# Fitting a nanobody to a flavodoxin-like domain

A surface that mixes acidic side chains with small nonpolar patches poses a chemical problem: a binder must cover the nonpolar parts while compensating any charged groups it takes out of water. The site considered here, formed by loops and helices of a flavodoxin-like domain-containing protein, is such a surface. The binder is a nanobody, a single antibody domain whose framework supports three variable loops, CDR1 to CDR3.

Target sequence: MTKTIVLYFSSTGTTKQLAEIIANKLATEMVELKALEPYSPADLNWHDEQARTTIEQHEHHSRVPVDPQTLPDLTGYDQVIIGHPIWWGIPPRLIADTIDHLDLNGKVLAPFATSGGSTYSRSQSFIERTIQENNYQTTVKTGQILHNTNDVDQWLKAINFI

Starting nanobody: QLQLVESGGGLVQPGGSLRLSCEASGFILSLYDVGWYRQAPGKQRELVAFILRDGKPYYADSVKGRFTISRDNAKNTVYLQMNSLRPEDTAIYYCAALGKPRGRLKLYWGKGTPVTVSS

Modelled complex:
């Protein structure tokens, strides 16, 4: 029997809301990922060239540490859904650190985003590159920006999760 | 068998200092990211400080400027120097190490050392 877990990082609560919808539809566990150093409101000021997020998202190959106590044990799970906002066109850098630390070999990874850009393609490339850098044998499903329950339903059907 | 053993806890007056040690047996700590977490009664366990294997430290806002994390790879040990201690620093302090000892990522926990700050 296929077993799914939902992971998410949320700064404003939007990603959390969609993660809750998905976890309820799949009747599965949901886990919040947290940054090792929490983001403050000042860090999230997109108009500040010196804000933490502006610097982090523009540094090539940067990693931002996830709090390791928030990383789940994936033993017994076959499918991992990972939800995130889009910051400057890509996932928050802590998503790459999360992937670095998850045991994803032999598993399916399905990413989604809330808020941000008009397409998921840059985030898709970011995630696929991170999988390749770790030499994981992971099936990465086509991700999508989700806005509402209808988007969730259509996406889950498109990736064969329902 | 992989073990983390904390020591150096105890009773101290406000404004005092303690140095906690986390010594590893069964593995080489220089290959691990290592941190200190603390848990007061009735509270969730929270980050205090974390040091990456390359030596880059991270601190919770509540301890910045008062606590210093360091590693001594020759002694297979990580330290937490706690200065200017306050009653709200009272907790059980846990060492945690993150690494891949058998090729699979795992977070290891010590058993904890109690710290009490009171007059």
């Amino acid at each position: 029997m296929t077993k799914t877990i939902v992971l998410y990082f949320s700064s404003t609560g939007t990603t959390k809301q969609l993660a809750e919808i998905i976890a309820n539809k799949l009747a599965t566990e949901m886990v919040e990922l947290k940054a090792l150093e929490p983001y403050s409101p000042a860090d999230l000021n997109w108009h500040d060239e010196q804000a933490r997020t502006t610097i982090e998202q523009h540094e090539h190959h940067s990693r931002v540490p996830v709090d390791p106590q928030t990383l789940p044990d994936l033993t017994g799970y076959d499918q991992v859904i990972i939800g995130h906002p889009i910051w400057w066109g890509i996932p928050p850098r802590l998503i790459a650190d999360t992937i670095d630390h998850l045991d994803l070999n032999g598993k399916v990874l399905a990413p989604f985003a809330t808020s941000g850009g008009s397409t998921y393609s840059r985030s898709q490339s970011f995630i696929e590159r991170t999988i390749q850098e770790n030499n994981y044998q992971t099936t990465v499903k086509t991700g999508q920006i989700l806005h509402n329950t209808n988007d969730v339903d259509q996406w889950l059907k498109a990736i064969n999760f329902i | 068998q992989l073990q983390l053993v904390e020591s150096g806890g105890g009773l101290v007056q406000p404004g005092g200092s303690l140095r906690l040690s986390c010594e590893a047996s069964g593995f080489i700590l220089s290959l691990y990211d290592v941190g200190w977490y603390r848990q007061a009664p009735g509270k969730q366990r929270e980050l205090v400080a974390f040091i990456l294997r390359d030596g880059k430290p991270y601190y919770a806002d509540s301890v910045k400027g008062r606590f210093t994390i360091s590693r001594d790879n020759a002694k297979n040990t990580v330290y937490l120097q706690m200065n200017s201690l306050r009653p709200e620093d009272t907790a059980i302090y846990y060492c945690a190490a993150l690494g891949k000892p058998r090729g699979r990522l795992k977070l290891y926990w010590g058993k904890g050392t109690p710290v009490t700050v009171s007059s």

All structures and binding outcomes here are computed from models of the two proteins together, and none is measured. Numbering runs sequentially along each chain, without an antibody numbering scheme.

At the start, binder L47, F50 and Y58 gather around target L36, with F50 also reaching target P68. In CDR3, L98, L105 and L107 between them cover target P68, Q69 and H101, while R104 engages target T75 and D103. The framework adds hydrogen bonds from Y37 to target D67 and from R45 to target Q69, and a salt bridge from K64 to target E37.

## 1. K100F and R104V

Computed binding falls sharply relative to the starting design. Binder K100 only grazes target D100, but R104 hydrogen-bonds to target T75 and forms a salt bridge with target D103. Valine can do neither, which is a plausible cause, although the mutant also gives up the charge of K100 near this acidic surface. It cannot be placed reliably on the target, so its new contacts are unknown.

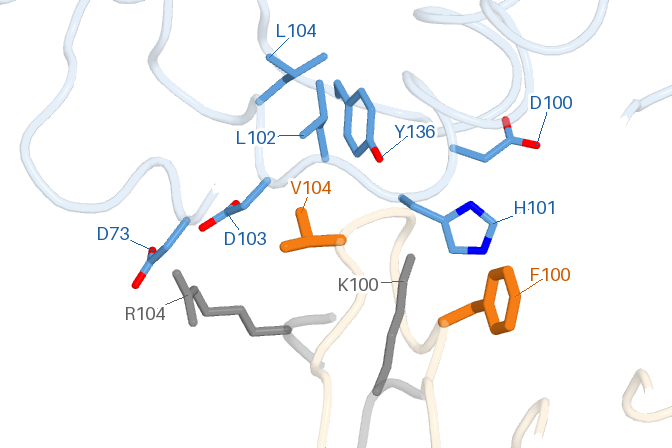
K100F and R104V, overlaid on the earlier design's pose near target D73, D100, H101 and D103, with old side chains gray, new ones orange and target residues blue. Each close-up shows one of several predicted models, with close polar atoms joined by dashes; some don't hold up in repeat predictions, and the text doesn't count them.

## 2. Y58R and L98N

The calculation strongly disfavors this pair. In the starting design, Y58 of CDR2 lies against target L36 and P65, and L98 of CDR3 against target P68 and H101. The mutant has no dependable modeled position, but charged arginine and small, polar asparagine probably offer poorer cover for these largely nonpolar surfaces.

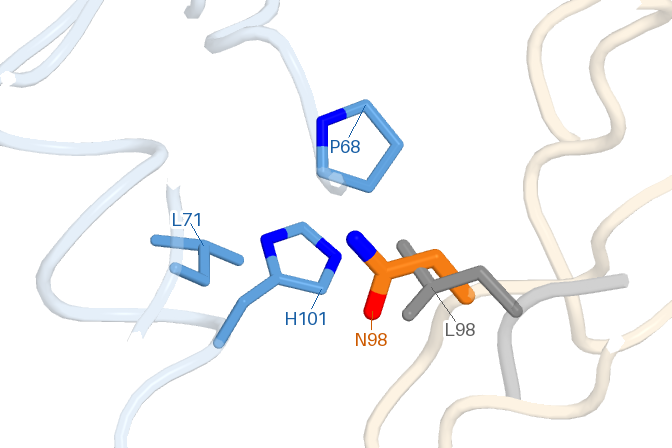
Binder L98N beside target P68, L71 and H101.

## 3. F50M and K100Y

Predicted binding is much weaker. Methionine replaces the CDR2 ring that rests on target L36 and P68 with a flexible chain, while tyrosine removes a positive charge near target D100. Either could be costly, and with the mutant's placement uncertain, contacts cannot distinguish them.

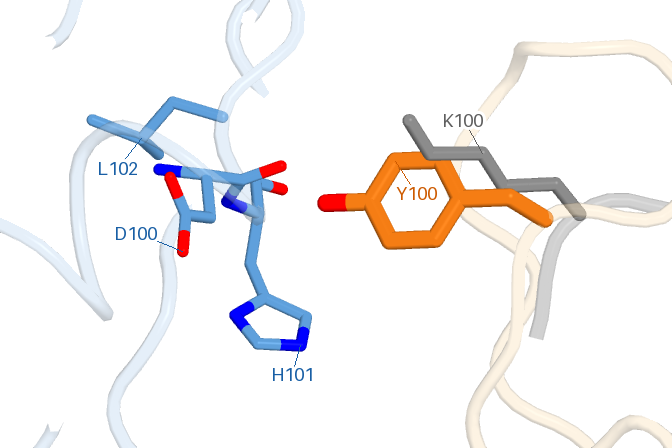
Binder K100Y, superimposed on the earlier design's pose, with target D100, H101 and L102.

## 4. Y58L and L105Q

Computed binding goes down. Leucine keeps binder position 58 nonpolar but may not span target L36 and P65 as tyrosine does. Glutamine puts a polar amide where binder L105 meets target H101. Both explanations rest on the old contacts, since the new complex is not modeled with confidence.

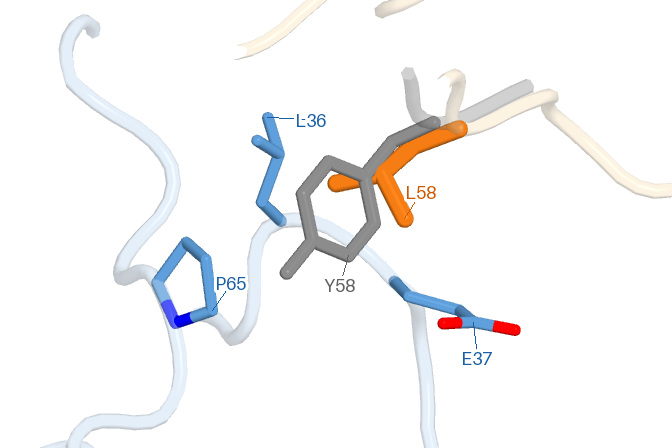
Binder Y58L with target L36, E37 and P65.

## 5. R104H and L107Y

These replacements are predicted to destabilize the complex greatly, and no clear binding arrangement emerges. Histidine is shorter than arginine and mostly uncharged at neutral pH, so it is unlikely to preserve the salt bridge to target D103. Tyrosine may also be too bulky for the place binder L107 occupies against target P68 and Q69.

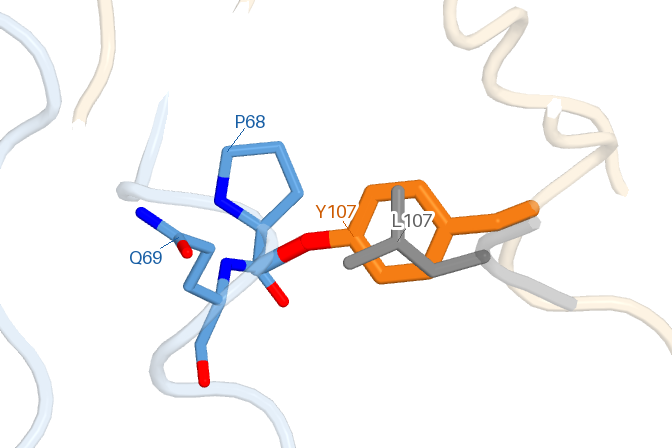
Binder L107Y next to target P68 and Q69.

## 6. Y58A and L105D

Predicted binding is far weaker. Alanine removes the ring that covers target L36 and P65. Aspartate replaces the leucine on target H101 and would bring a negative charge near target D100 and D103. Lost packing and repulsion are reasonable guesses, though there is no trustworthy structure of the mutant to check them against.

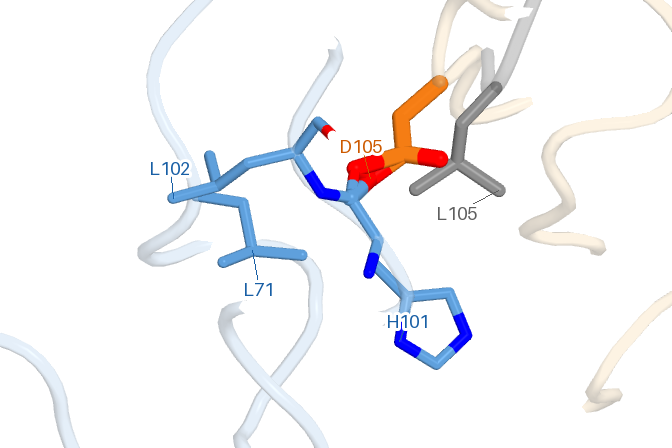
Binder L105D with target L71, H101 and L102.

## 7. R53K and G99I

This mutant is heavily disfavored by the calculation, and the starting sequence remains the best design so far. Neither binder residue touches the target consistently, and the mutant's orientation is unresolved, so contacts do not explain the result. Glycine permits backbone angles that a branched residue such as isoleucine resists, so CDR3 may change shape.

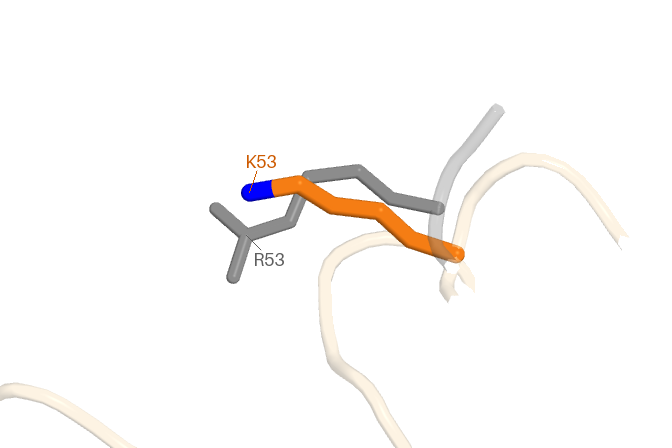
Binder R53K, with no target residue near enough to draw.

## 8. R104K and L105W

Computed binding goes up greatly, and both replacements are carried forward. Binder W105 keeps leucine's contact with target H101 and adds a hydrogen bond to the backbone of target D100, while its own backbone hydrogen-bonds to target D103. Binder K104 retains the hydrogen bond to target T75 and still touches D103, but without the salt bridge.

Tryptophan combines a broad ring with an NH donor, a useful pairing where a side chain to cover lies beside an exposed backbone carbonyl. The new contacts suggest a role for it, but this mutant does not separate the two replacements.

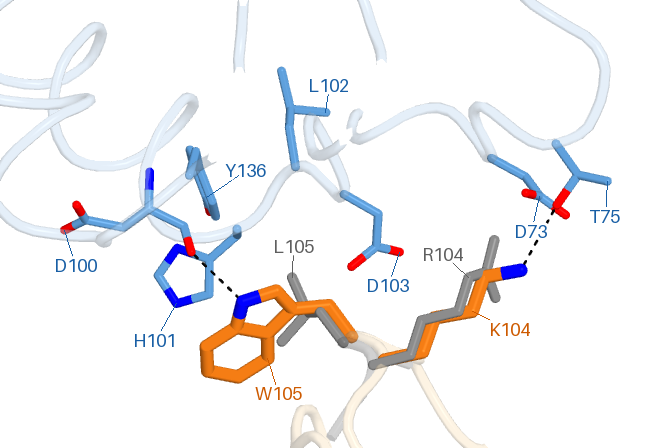
Binder L105W and R104K among target D73, T75, D100, H101 and D103.

## 9. G99V and P101V

Predicted binding is weaker than for mutant 8, the best design so far. Neither CDR3 position has a lasting target contact before or after. Elsewhere, binder Y58 gains contact with target E37, but the backbone of binder W105 loses its hydrogen bond to target D103. Glycine and proline strongly influence loop shape, so they may help position the residues that do touch the target.

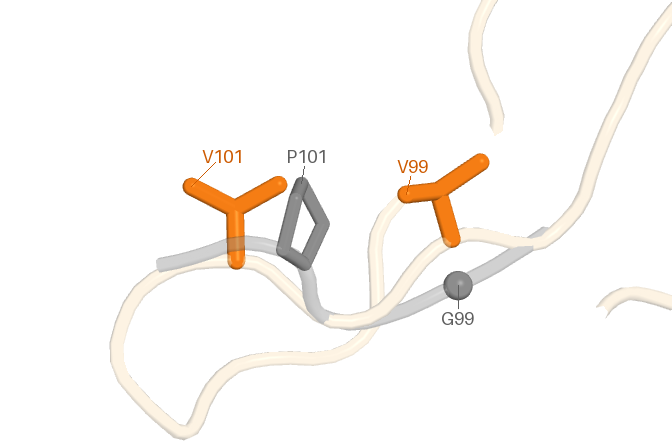
Binder G99V and P101V, with no target residue close enough to show.

## 10. R53K and K104R

The calculation favors this mutant, which becomes the best design so far. Binder R104 keeps the contacts with target T75 and D103 and adds a salt bridge to target D73, while binder W105 now also rests against D103. Position 53 in CDR2 still makes no regular target contact. The new charge pair may help, although an indirect effect of R53K cannot be excluded.

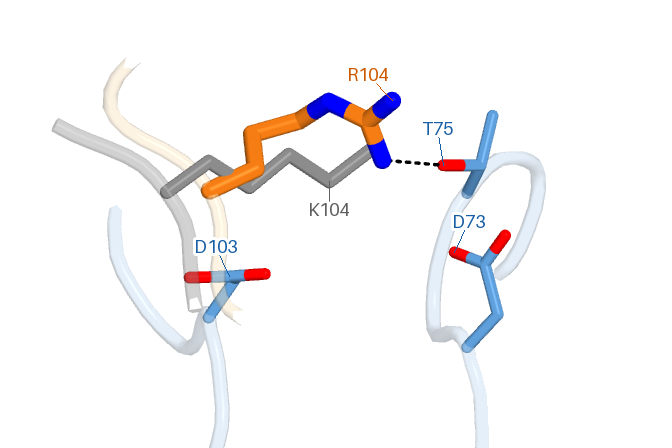
Binder K104R with target D73, T75 and D103.

## 11. L98F, W105Y and L107N

Computed binding drops steeply. Binder F98 keeps target P68 but trades H101 for Q69. Binder Y105 touches target L71 and H101 but lacks tryptophan's hydrogen bond to the D100 backbone, and binder N107 lets go of target P68 and Q69.

The changes spread: binder R104 loses its bonds to target D73 and T75, and binder K64 its salt bridge to target E37. New hydrogen bonds from binder K100 to target Y136 and the D100 backbone apparently do not compensate.

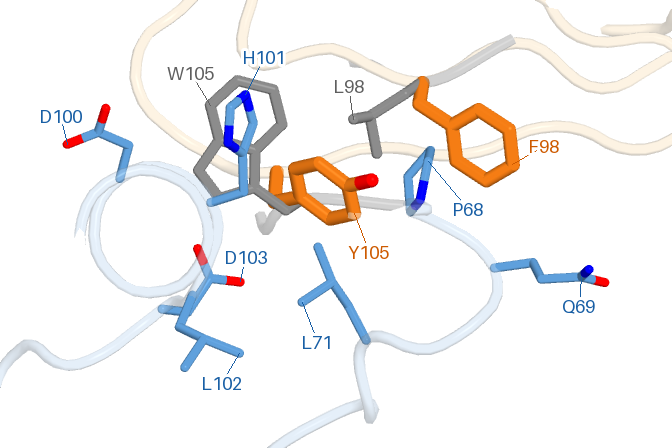
Binder W105Y and L98F near target P68, Q69, L71, D100 and H101.

## 12. F50W, L98H and R104K

Together these are predicted to stabilize the complex relative to mutant 10, and all three are kept. Each retains its predecessor's partners: binder W50 lies on target L36 and P68, H98 on target P68 and H101, and K104 engages target D73, T75 and D103, salt bridge included. Binder Y58 also gains target E37.

Such similar contacts explain little. The larger ring at position 50 may cover its patch more fully, but no single replacement can be credited.

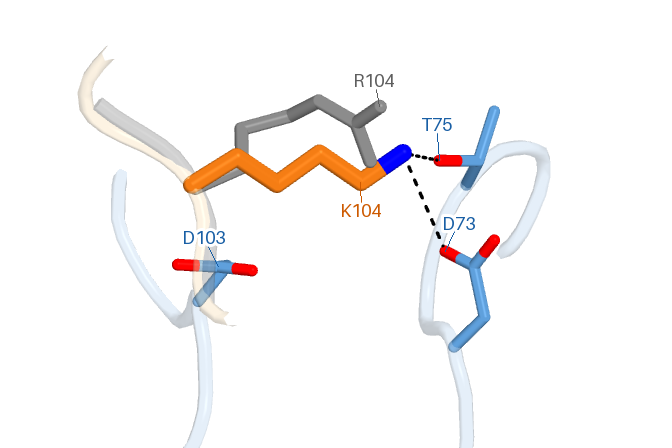
Binder R104K with target D73, T75 and D103.

## 13. W50A and L107Y

Predicted binding is much weaker than for mutant 12, and the nanobody has no well-defined placement. Alanine is too small to replace tryptophan over target L36 and P68. Tyrosine may crowd target P68 and Q69, as suggested for mutant 5, though in both cases it has a companion replacement.

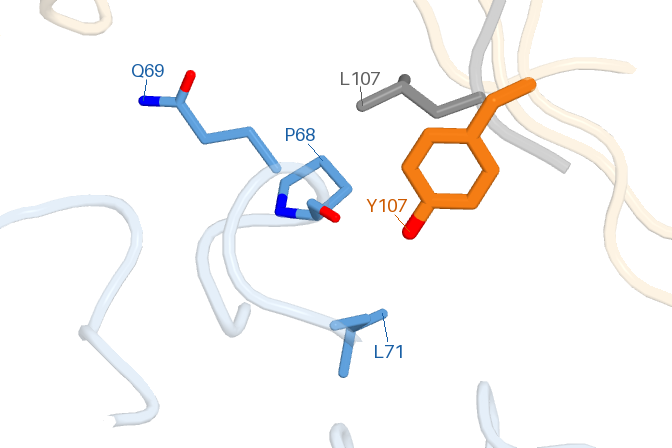
Binder L107Y, overlaid on the earlier design's pose, with target P68, Q69 and L71.

## 14. Y58F and H98Y

This pair is disfavored by the calculation. Binder F58 still touches target L36, E37 and P65. Binder Y98 keeps histidine's partners, reaches target L71 and hydrogen-bonds to the backbone of target H101. However, binder W105 loses its packing against target L102 and D103. The larger residue at 98 may gain contacts at a neighbor's expense, or the missing hydroxyl at 58 may matter.

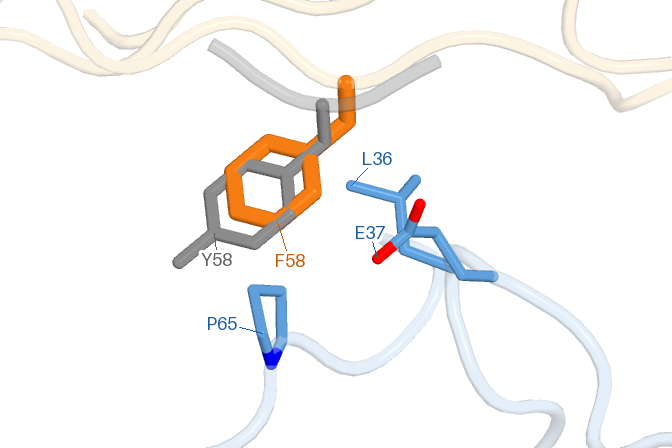
Binder Y58F beside target L36, E37 and P65.

## 15. D33I and Y58K

Computed binding goes down by a wide margin, leaving no reliable model of the new contacts. D33 of CDR1 only brushes target H101, whereas binder Y58 spans target L36, E37 and P65. Lysine could in principle pair with E37, but it lacks a flat face for the nonpolar residues. Losing that face may contribute, as may D33I.

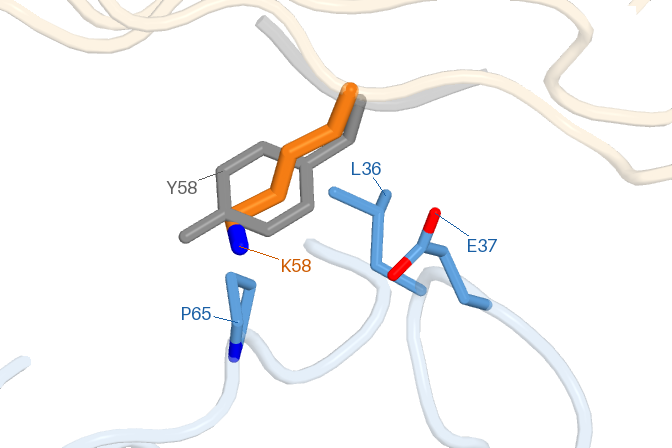
Binder Y58K, superimposed on the earlier design's pose, with target L36, E37 and P65.

## 16. H98Y and G99I

The complex is predicted to be greatly destabilized. Binder Y98 again adds target L71 and a hydrogen bond to the H101 backbone, while I99, like glycine, has no persistent target contact. Binder Y58 loses target E37, and binder D61 comes close to that same glutamate, bringing like charges together. Altering CDR3 may therefore shift the nanobody enough to affect another part of the interface.

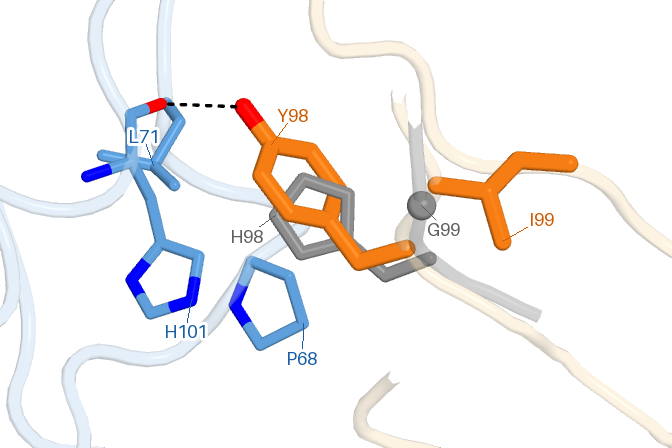
Binder H98Y and G99I with target P68, L71 and H101.

## What this target asks of a binder

The best design overall is mutant 12, whose predicted binding is far stronger than that of the start. It carries F50W, R53K, L98H, R104K and L105W.

Final nanobody: QLQLVESGGGLVQPGGSLRLSCEASGFILSLYDVGWYRQAPGKQRELVAWILKDGKPYYADSVKGRFTISRDNAKNTVYLQMNSLRPEDTAIYYCAAHGKPRGKWKLYWGKGTPVTVSS

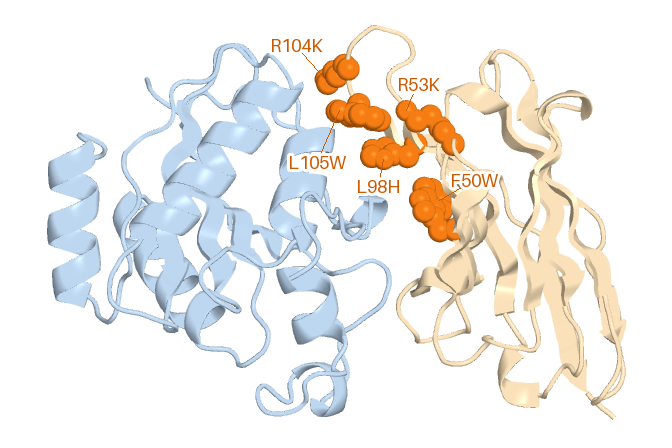
The whole final complex, with the target pale blue, the binder pale orange and side chains that differ from the start as orange spheres.

The predictions favor aromatic cover over target L36, P65 and P68, with tryptophan or phenylalanine at binder position 50 and tyrosine at 58. In CDR3 they favor tryptophan at 105, covering target H101 and hydrogen-bonding to the D100 backbone, together with histidine or leucine at 98 and leucine at 107. At binder position 104 they favor a long, positive side chain facing target D73, T75 and D103, and both lysine and arginine appear in improved mutants. Framework Y37, R45, L47, K64 and W109 complete the modeled interface but are never varied.

Disfavored mutants include those that remove the ring at binder position 50 or 58, remove the charge at 104, put glutamine or aspartate at 105, place asparagine, phenylalanine or tyrosine at 98, replace L107, or exchange G99 for a branched residue. Since every mutant combines replacements, these preferences are inferred from patterns. Overall, the calculations favor covering the nonpolar patches and pairing the acidic groups without disturbing neighboring contacts.